The target is an arsenate reductase-like glutaredoxin family protein from Negativicoccus succinicivorans: MIQIIGTKKNRATQHALRFFKERRITFQWRDLTEKGLSRGELENIRSRLKTLPLDRESKAFRAAVRPGESFDPLTLALQEPLVLELPIVRTKTQVASGMAPERWQEMAREEAK

The starting design is a 73-residue minibinder: QAALEAFLAGLSEEQKEEYQRNMNIVLEAMNRLNDKDEDEELSEEDKAVKAEYLRSWSILMKLAGYSEEEEEQ

Co-folded model of the target and the binder:
């Protein structure tokens, strides 16, 4: 099962949704404006990617962080998931963040097995 | 709050001036653009304000060194 996490207004998320829809690949959609991410989901993302992928240019990040302040990325993303580099695309074994069409293609092939 | 004070205390006087100048630009731009959506079409004047804001934000991010924490392996 492929899960796509993002927002409808995020252009990279729109690209990911189109990518899987055009290929008729079933996915679960998670709209972060309706439901955030659990600690377990964020820990899985961080584990797979080796870091929690933040978009430091996003409006959400700029609103939440004053330059020079210490912050914990996990705590920040629990409170404000829109700070993440969107979309997050997950399978049982892989995670991709941001505009990653080559990763989406690999994930689509793996899920077809 | 104490981490921010420690960060600022560690800056040179030139860096403190650079931080203050760019924070003022950022805060003024945030106030001016507060009611605008991220995807909203901006006037040419507001586009210039946003461009300056993002340049100042980039300077502040470099001073703060945040990118290194996000890339540790």
């Amino acid at each position: 099962m492929i899960q796509i996490i993002g927002t409808k207004k995020n252009r990279a998320t729109q690209h990911a949704l189109r990518f899987f829809k055009e290929r008729r690949i079933t996915f679960q959609w998670r709209d972060l404006t309706e439901k955030g991410l659990s600690r377990g989901e964020l820990e899985n993302i961080r584990s797979r990617l080796k870091t929690l992928p933040l978009d430091r240019e996003s409006k959400a990040f700029r609103a939440a962080v004053r330059p020079g302040e210490s912050f914990d990325p996990l705590t920040l993303a629990l409170q404000e998931p829109l700070v993440l580099e969107l979309p997050i695309v997950r399978t049982k074994t892989q995670v991709a963040s941001g505009m990653a069409p080559e990763r989406w293609q690999e994930m689509a092939r793996e899920e077809a097995k | 709050q104490a981490a921010l004070e420690a960060f600022l205390a560690g800056l040179s006087e030139e860096q403190k001036e650079e931080y203050q100048r760019n924070m003022n630009i950022v805060l003024e731009a945030m106030n001016r653009l507060n009611d605008k959506d991220e995807d909203e079409e901006l006037s040419e004047e507001d586009k210039a304000v946003k461009a300056e804001y993002l340049r100042s934000w980039s300077i502040l991010m470099k001073l703060a060194g945040y990118s290194e924490e996000e890339e540790e392996q």

The site on the target is mostly loop, comprising K9, N10, T51, D55 to S58 and V65 to F71, while helices contribute R11, K59, F61, R62, A63 and P73. It mixes charged side chains, many of them basic, with nonpolar rings.

All structures and outcomes here come from computation, not from experiment. Each mutant is made from the best design so far, the incumbent, and compared with it. The first incumbent is the starting design, which cannot be placed reliably on the target.

## Mutant 1: position 38

E to K at position 38 is likely, relative to the incumbent, detrimental to predicted binding. The mutation reverses a charge in a binder loop, but neither version has a dependable pose, so contacts cannot explain the loss.

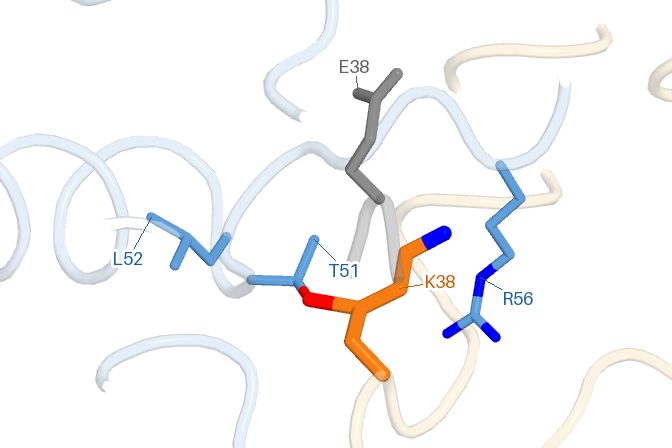
E to K at position 38, with the old binder overlaid on the new pose, the old side chain gray, the new one orange, and target T51, L52 and R56 blue. Here and below, any dashes link polar atoms that lie close in one sampled model; the text counts only contacts that most of the models share.

## Mutant 2: position 4

Carrying L to Q at position 4, the binder is predicted to interact more weakly than the incumbent. A polar amide replaces a hydrophobic side chain in the binder's first helix. Its placement remains uncertain, which leaves the cause open.

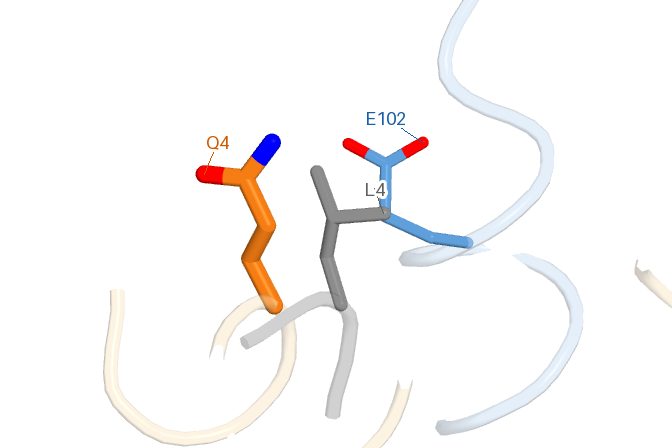
L to Q at position 4, overlaid on the new pose, with target E102.

## Mutant 3: position 70

Computationally, the binder carrying E to G at position 70 binds far more favorably than the incumbent. It now has a credible pose, in which G70, in its C-terminal loop, grazes target R56 and P73. Such light contact hardly explains the gain; removing the glutamate or making the backbone more flexible may let the loop settle. This mutant becomes the incumbent.

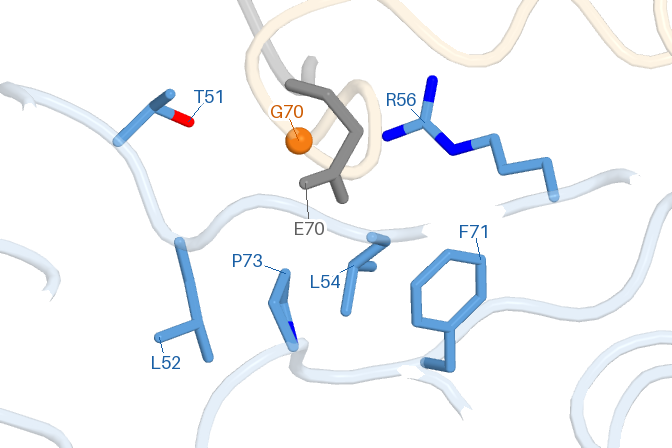
E to G at position 70, with target residues including R56, F71 and P73.

## Mutant 4: position 53

The Y to F change at position 53 seems to hurt predicted binding badly. Y53, in the binder's third helix, lies against target R62 and hydrogen-bonds to it. Phenylalanine keeps the packing but lacks the hydroxyl for the bond. Binder L54 also loses contact with R62, while binder E38 gains a hydrogen bond to the backbone of target K59. A looser hold on R62 plausibly outweighs that addition.

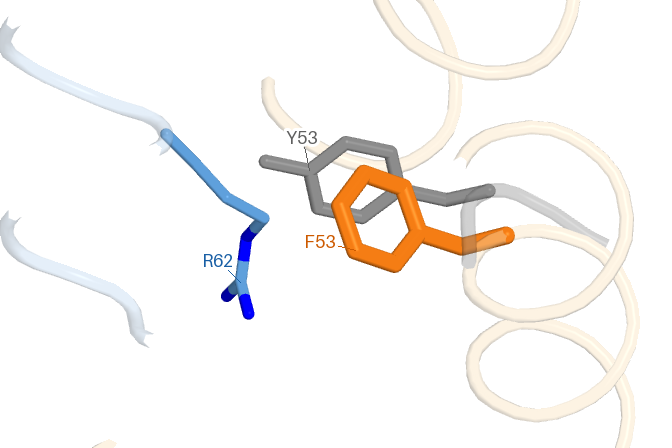
Y to F at position 53, with target R62.

## Mutant 5: position 37

D to N at position 37 is expected to leave binding about as good as before. D37, in a binder loop, only brushes target K9 and K59, and the neutral asparagine makes no lasting contact. The charge appears to contribute little in this design, and the incumbent keeps D37.

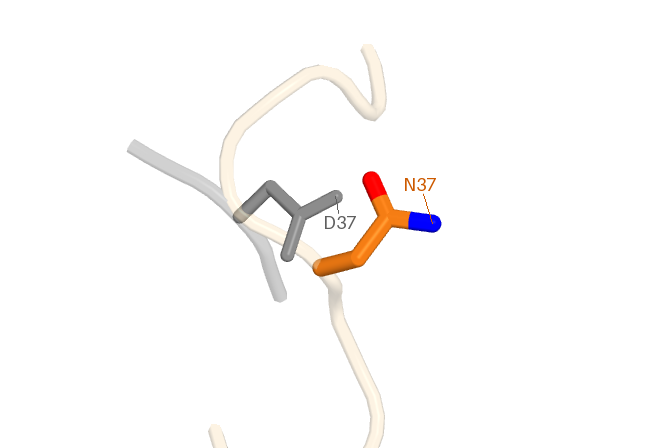
D to N at position 37, overlaid on the new pose, with no target residue near enough to draw.

## Mutant 6: position 57

W to L at position 57 is likely very detrimental to predicted binding. From the third helix, binder W57 rests against target F61, R62 and P67 and hydrogen-bonds to the backbone of target R56. Leucine is hydrophobic too, but offers neither the broad ring nor its NH donor, which may be why the mutant has no reliable pose.

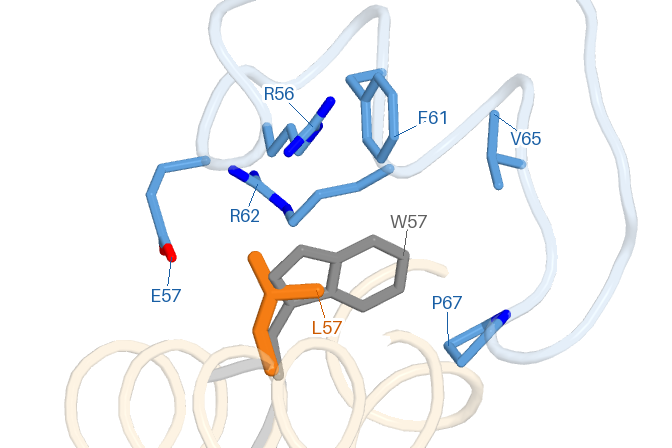
W to L at position 57, overlaid on the earlier pose, near target R56, F61, R62 and P67.

## Mutant 7: position 71

Carrying E to N at position 71, the binder forms a modelled interaction far weaker than the incumbent's. Binder E71, in the C-terminal loop, leans on target F71, whereas asparagine holds no steady contact, perhaps because it is too short. Binder Y66 picks up packing against target F61, apparently without making up the difference.

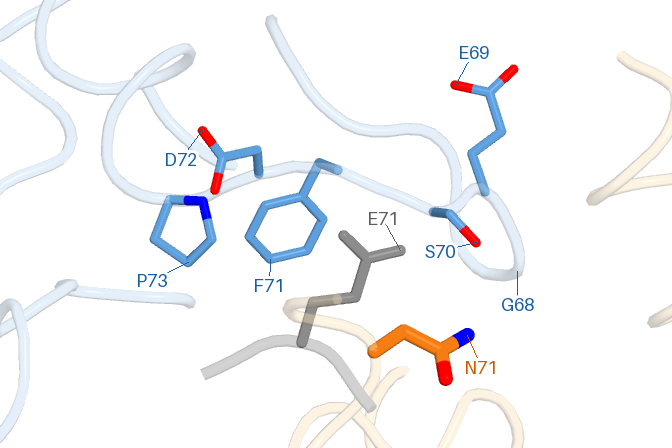
E to N at position 71, with target G68 through P73.

## Mutant 8: position 30

Computationally, the binder carrying M to L at position 30 binds much less favorably than the incumbent. M30, in the binder's second helix, only skims target R62, yet the leucine mutant cannot be placed with confidence. A branched side chain may fit poorly here, but so faint a contact does not account for the size of the loss.

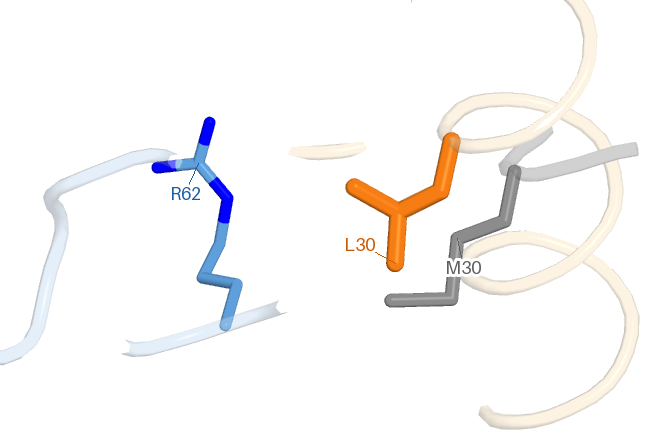
M to L at position 30, with target R62.

## Mutant 9: position 19

The Y to W change at position 19 seems to hurt greatly in the prediction. Binder Y19, in the second helix, sits against target P67 and hydrogen-bonds to its backbone. With tryptophan the pose becomes uncertain. The larger ring carries its donor in a different place and probably cannot reproduce tyrosine's geometry.

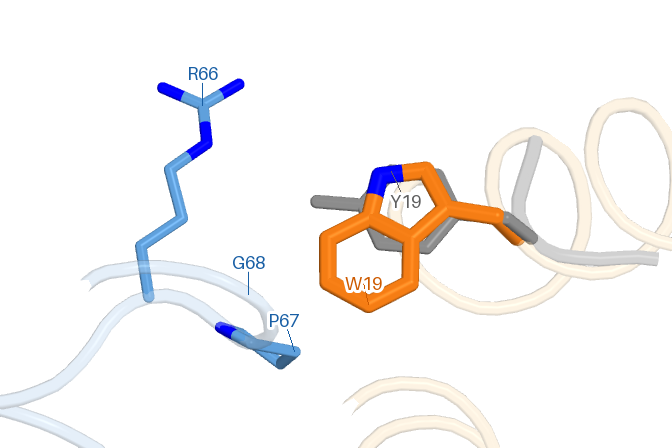
Y to W at position 19, overlaid on the earlier pose, with target R66, P67 and G68.

## Mutant 10: position 72

E to Q at position 72 makes the design a stronger predicted binder. E72, in the binder's C-terminal loop, has no persistent partner. Q72 nestles against target G68 and hydrogen-bonds to its backbone and to target S70. An amide can donate hydrogen bonds where a carboxylate cannot, which may suit this loop.

Nearby, binder Y66 gains packing on target E69, and binder G70 forms a backbone-to-backbone hydrogen bond with target F71, although binder M61 leaves target P67. The new incumbent carries G70 and Q72.

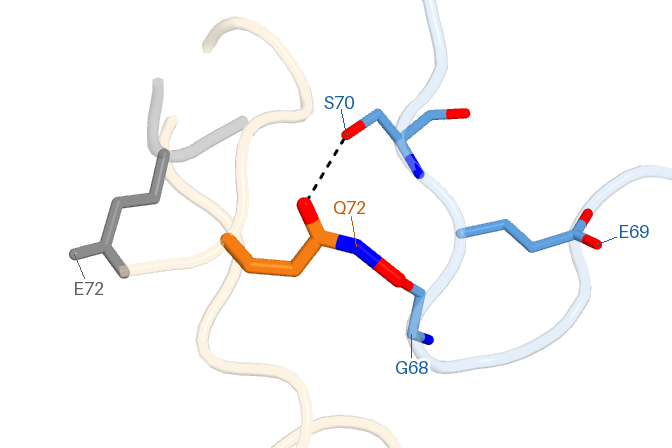
E to Q at position 72, overlaid on the new pose, with target G68, E69 and S70.

## Mutant 11: position 57

W to R at position 57 is predicted to be highly detrimental relative to the incumbent. Tryptophan's contacts with target R56, F61, R62 and P67 give way to an unresolved pose. Arginine can donate hydrogen bonds, but it lacks the wide nonpolar face and would bring positive charge close to target R62.

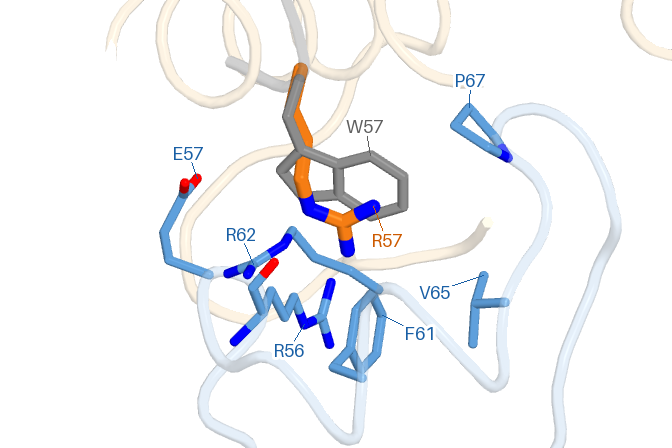
W to R at position 57, overlaid on the earlier pose, near target R56, F61, R62 and P67.

## Mutant 12: position 60

Carrying L to R at position 60, the binder is expected to interact far more weakly than the incumbent. L60, in its third helix, makes nonpolar contact with target P67, and the mutant has no trustworthy placement. A long, charged side chain is presumably a poor partner for the proline ring.

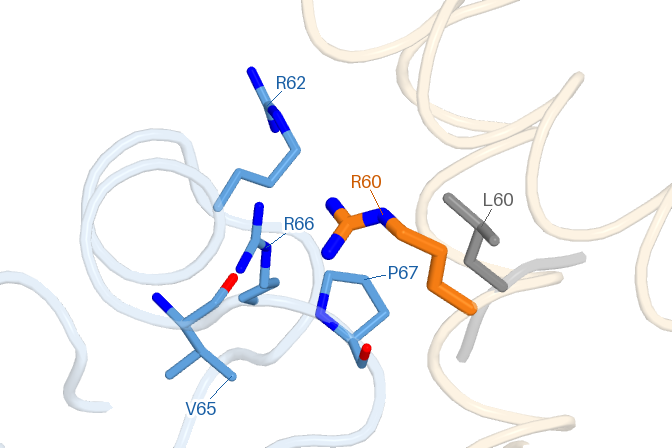
L to R at position 60, overlaid on the earlier pose, with target R62, V65, R66 and P67.

## Mutant 13: position 57

Computationally, the binder carrying W to E at position 57 binds far less favorably than the incumbent, and no clear pose emerges. An acid might look attractive beside target R56 and R62. However, glutamate cannot donate tryptophan's hydrogen bond and offers little surface to target F61 and P67, so opposite charge appears insufficient.

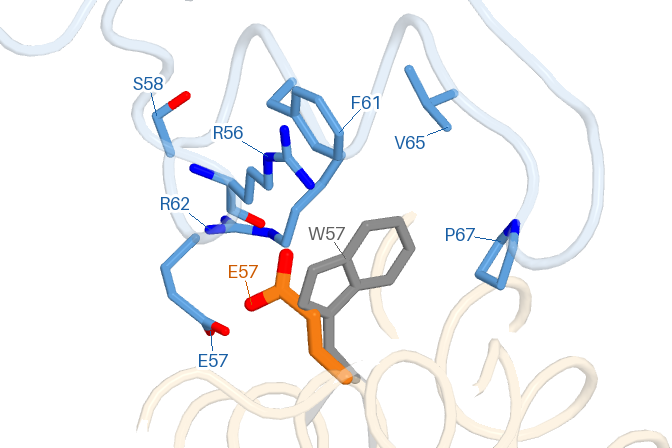
W to E at position 57, overlaid on the earlier pose, near target R56, F61, R62 and P67.

## Mutant 14: position 57

The W to I change at position 57 seems to hurt modelled binding severely. Like leucine, isoleucine leaves the binder without a settled position. The pair suggests that hydrophobicity alone cannot replace a flat ring spanning target F61, R62 and P67 and bonding to the target backbone.

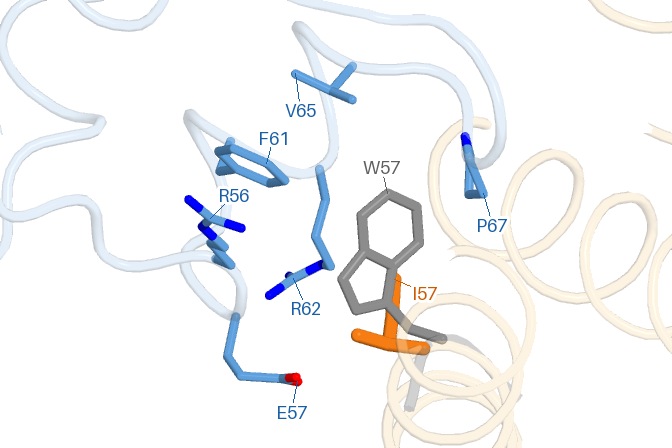
W to I at position 57, overlaid on the earlier pose, near target R56, F61, R62 and P67.

## Mutant 15: position 70

G to W at position 70 leaves the design a much weaker predicted binder. The backbone hydrogen bond to target F71 disappears, and tryptophan finds no stable contact. Binder Y66 stops packing against target G68 and E69, and its backbone bonds to target R56 as that of binder E68 lets go. Binder M61 and A64 gain contact with target P67. Since glycine outperforms both glutamate and tryptophan, the loop probably needs its smallness or flexibility.

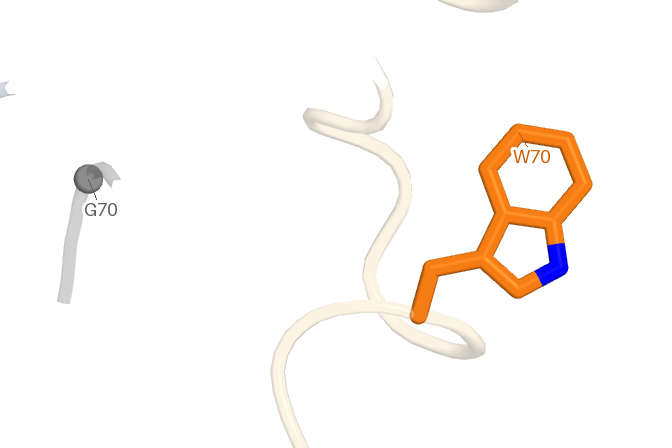
G to W at position 70, overlaid on the new pose, with no target residue near enough to draw.

## Mutant 16: position 30

M to Y at position 30 is likely very detrimental to computed binding. Methionine's glancing contact with target R62 gives way to an uncertain pose, and again the contacts explain little. With both leucine and tyrosine faring badly, a slender, flexible chain may be what fits.

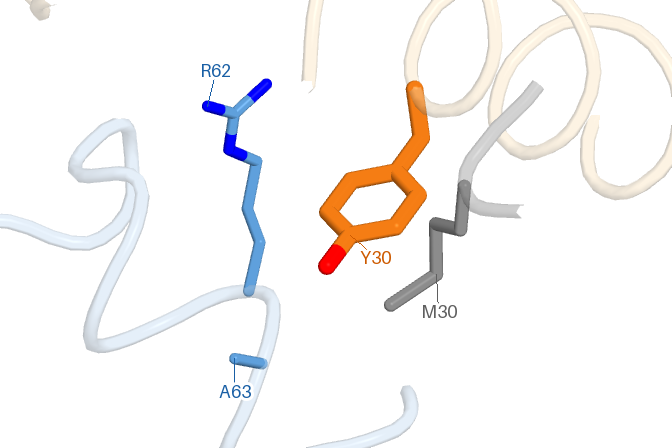
M to Y at position 30, with target R62 and A63.

## Mutant 17: position 54

Carrying L to D at position 54, the binder forms a predicted interaction stronger than the incumbent's. L54, in its third helix, simply rests on target R62, whereas aspartate forms a salt bridge with it, the likeliest source of the gain. The backbone of binder N34 also hydrogen-bonds to target K59, and binder D37 settles against target K9.

There are apparent costs: binder E38 approaches the like-charged target D55, and binder Y53 loses its hydrogen bond to R62. That bond thus seems dispensable once aspartate engages the arginine. D54 joins G70 and Q72 in the incumbent.

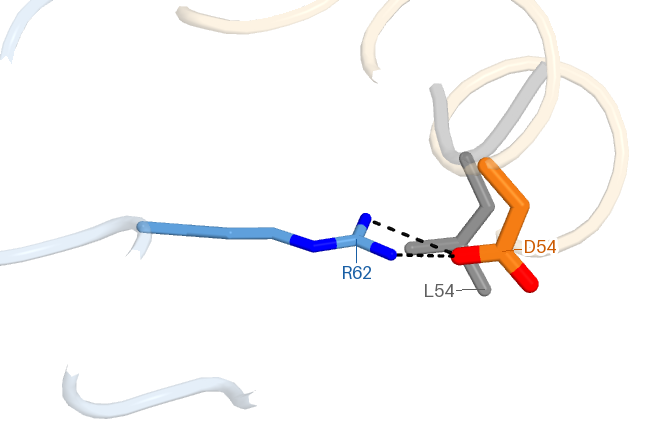
L to D at position 54, with target R62.

## Mutant 18: position 57

Computationally, the binder carrying W to N at position 57 compares very unfavorably with the incumbent. There, W57 contacts target E57 as well as F61, R62 and P67, and still bonds to the R56 backbone. Asparagine has an NH donor but probably too little reach and surface, and the mutant lacks a convincing pose.

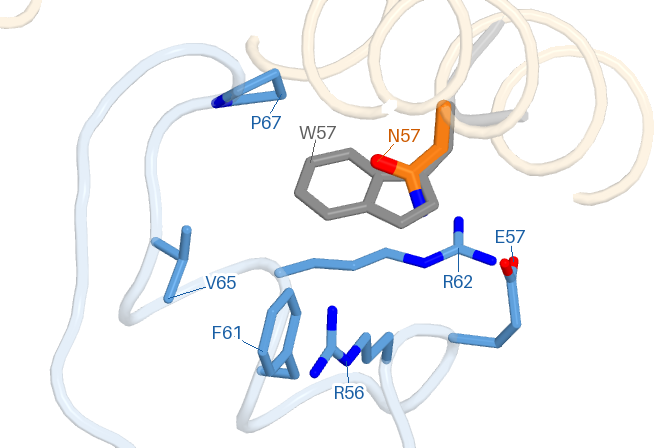
W to N at position 57, overlaid on the earlier pose, near target R56, E57, F61, R62 and P67.

## The resulting design

The best design is mutant 17, which combines L to D at position 54, E to G at position 70 and E to Q at position 72. It ranks far above the start, and its interface is predicted with confidence.

Its sequence is: QAALEAFLAGLSEEQKEEYQRNMNIVLEAMNRLNDKDEDEELSEEDKAVKAEYDRSWSILMKLAGYSEEGEQQ

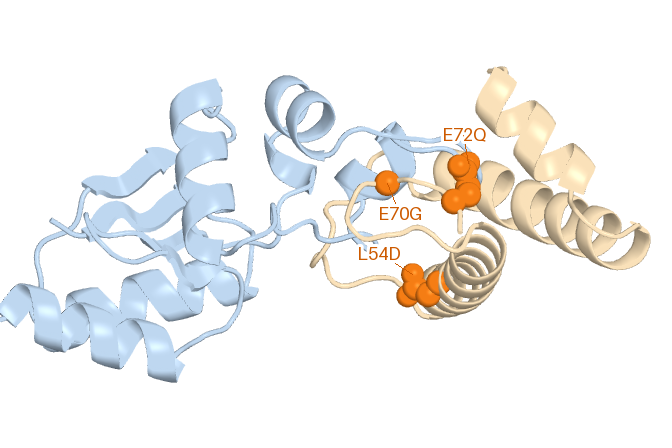
The whole final complex, with the target pale blue, the binder pale orange and the side chains that differ from the start as orange spheres.

The predictions favor an interface built around binder W57, whose ring supplies both broad packing and a hydrogen bond to the target backbone. The aliphatic, charged and small polar replacements tried all do far worse. Around target P67, they favor tyrosine over tryptophan at binder position 19 and nonpolar leucine over arginine at 60. Around target R62, they favor aspartate at 54, tyrosine at 53 and methionine at 30. Placement of the charge matters, since an acid helps at 54 and hurts at 57.

Along target G68 to F71, the predictions favor a binder loop with glycine at 70, glutamate rather than asparagine at 71, and a hydrogen-bonding glutamine at 72. Binder Y66 also packs and bonds along this stretch, though no mutant tests it. The changes to avoid, by these predictions, are bulk at 70, positive charge at 57 or 60, and seemingly conservative swaps at 19, 30 and 53.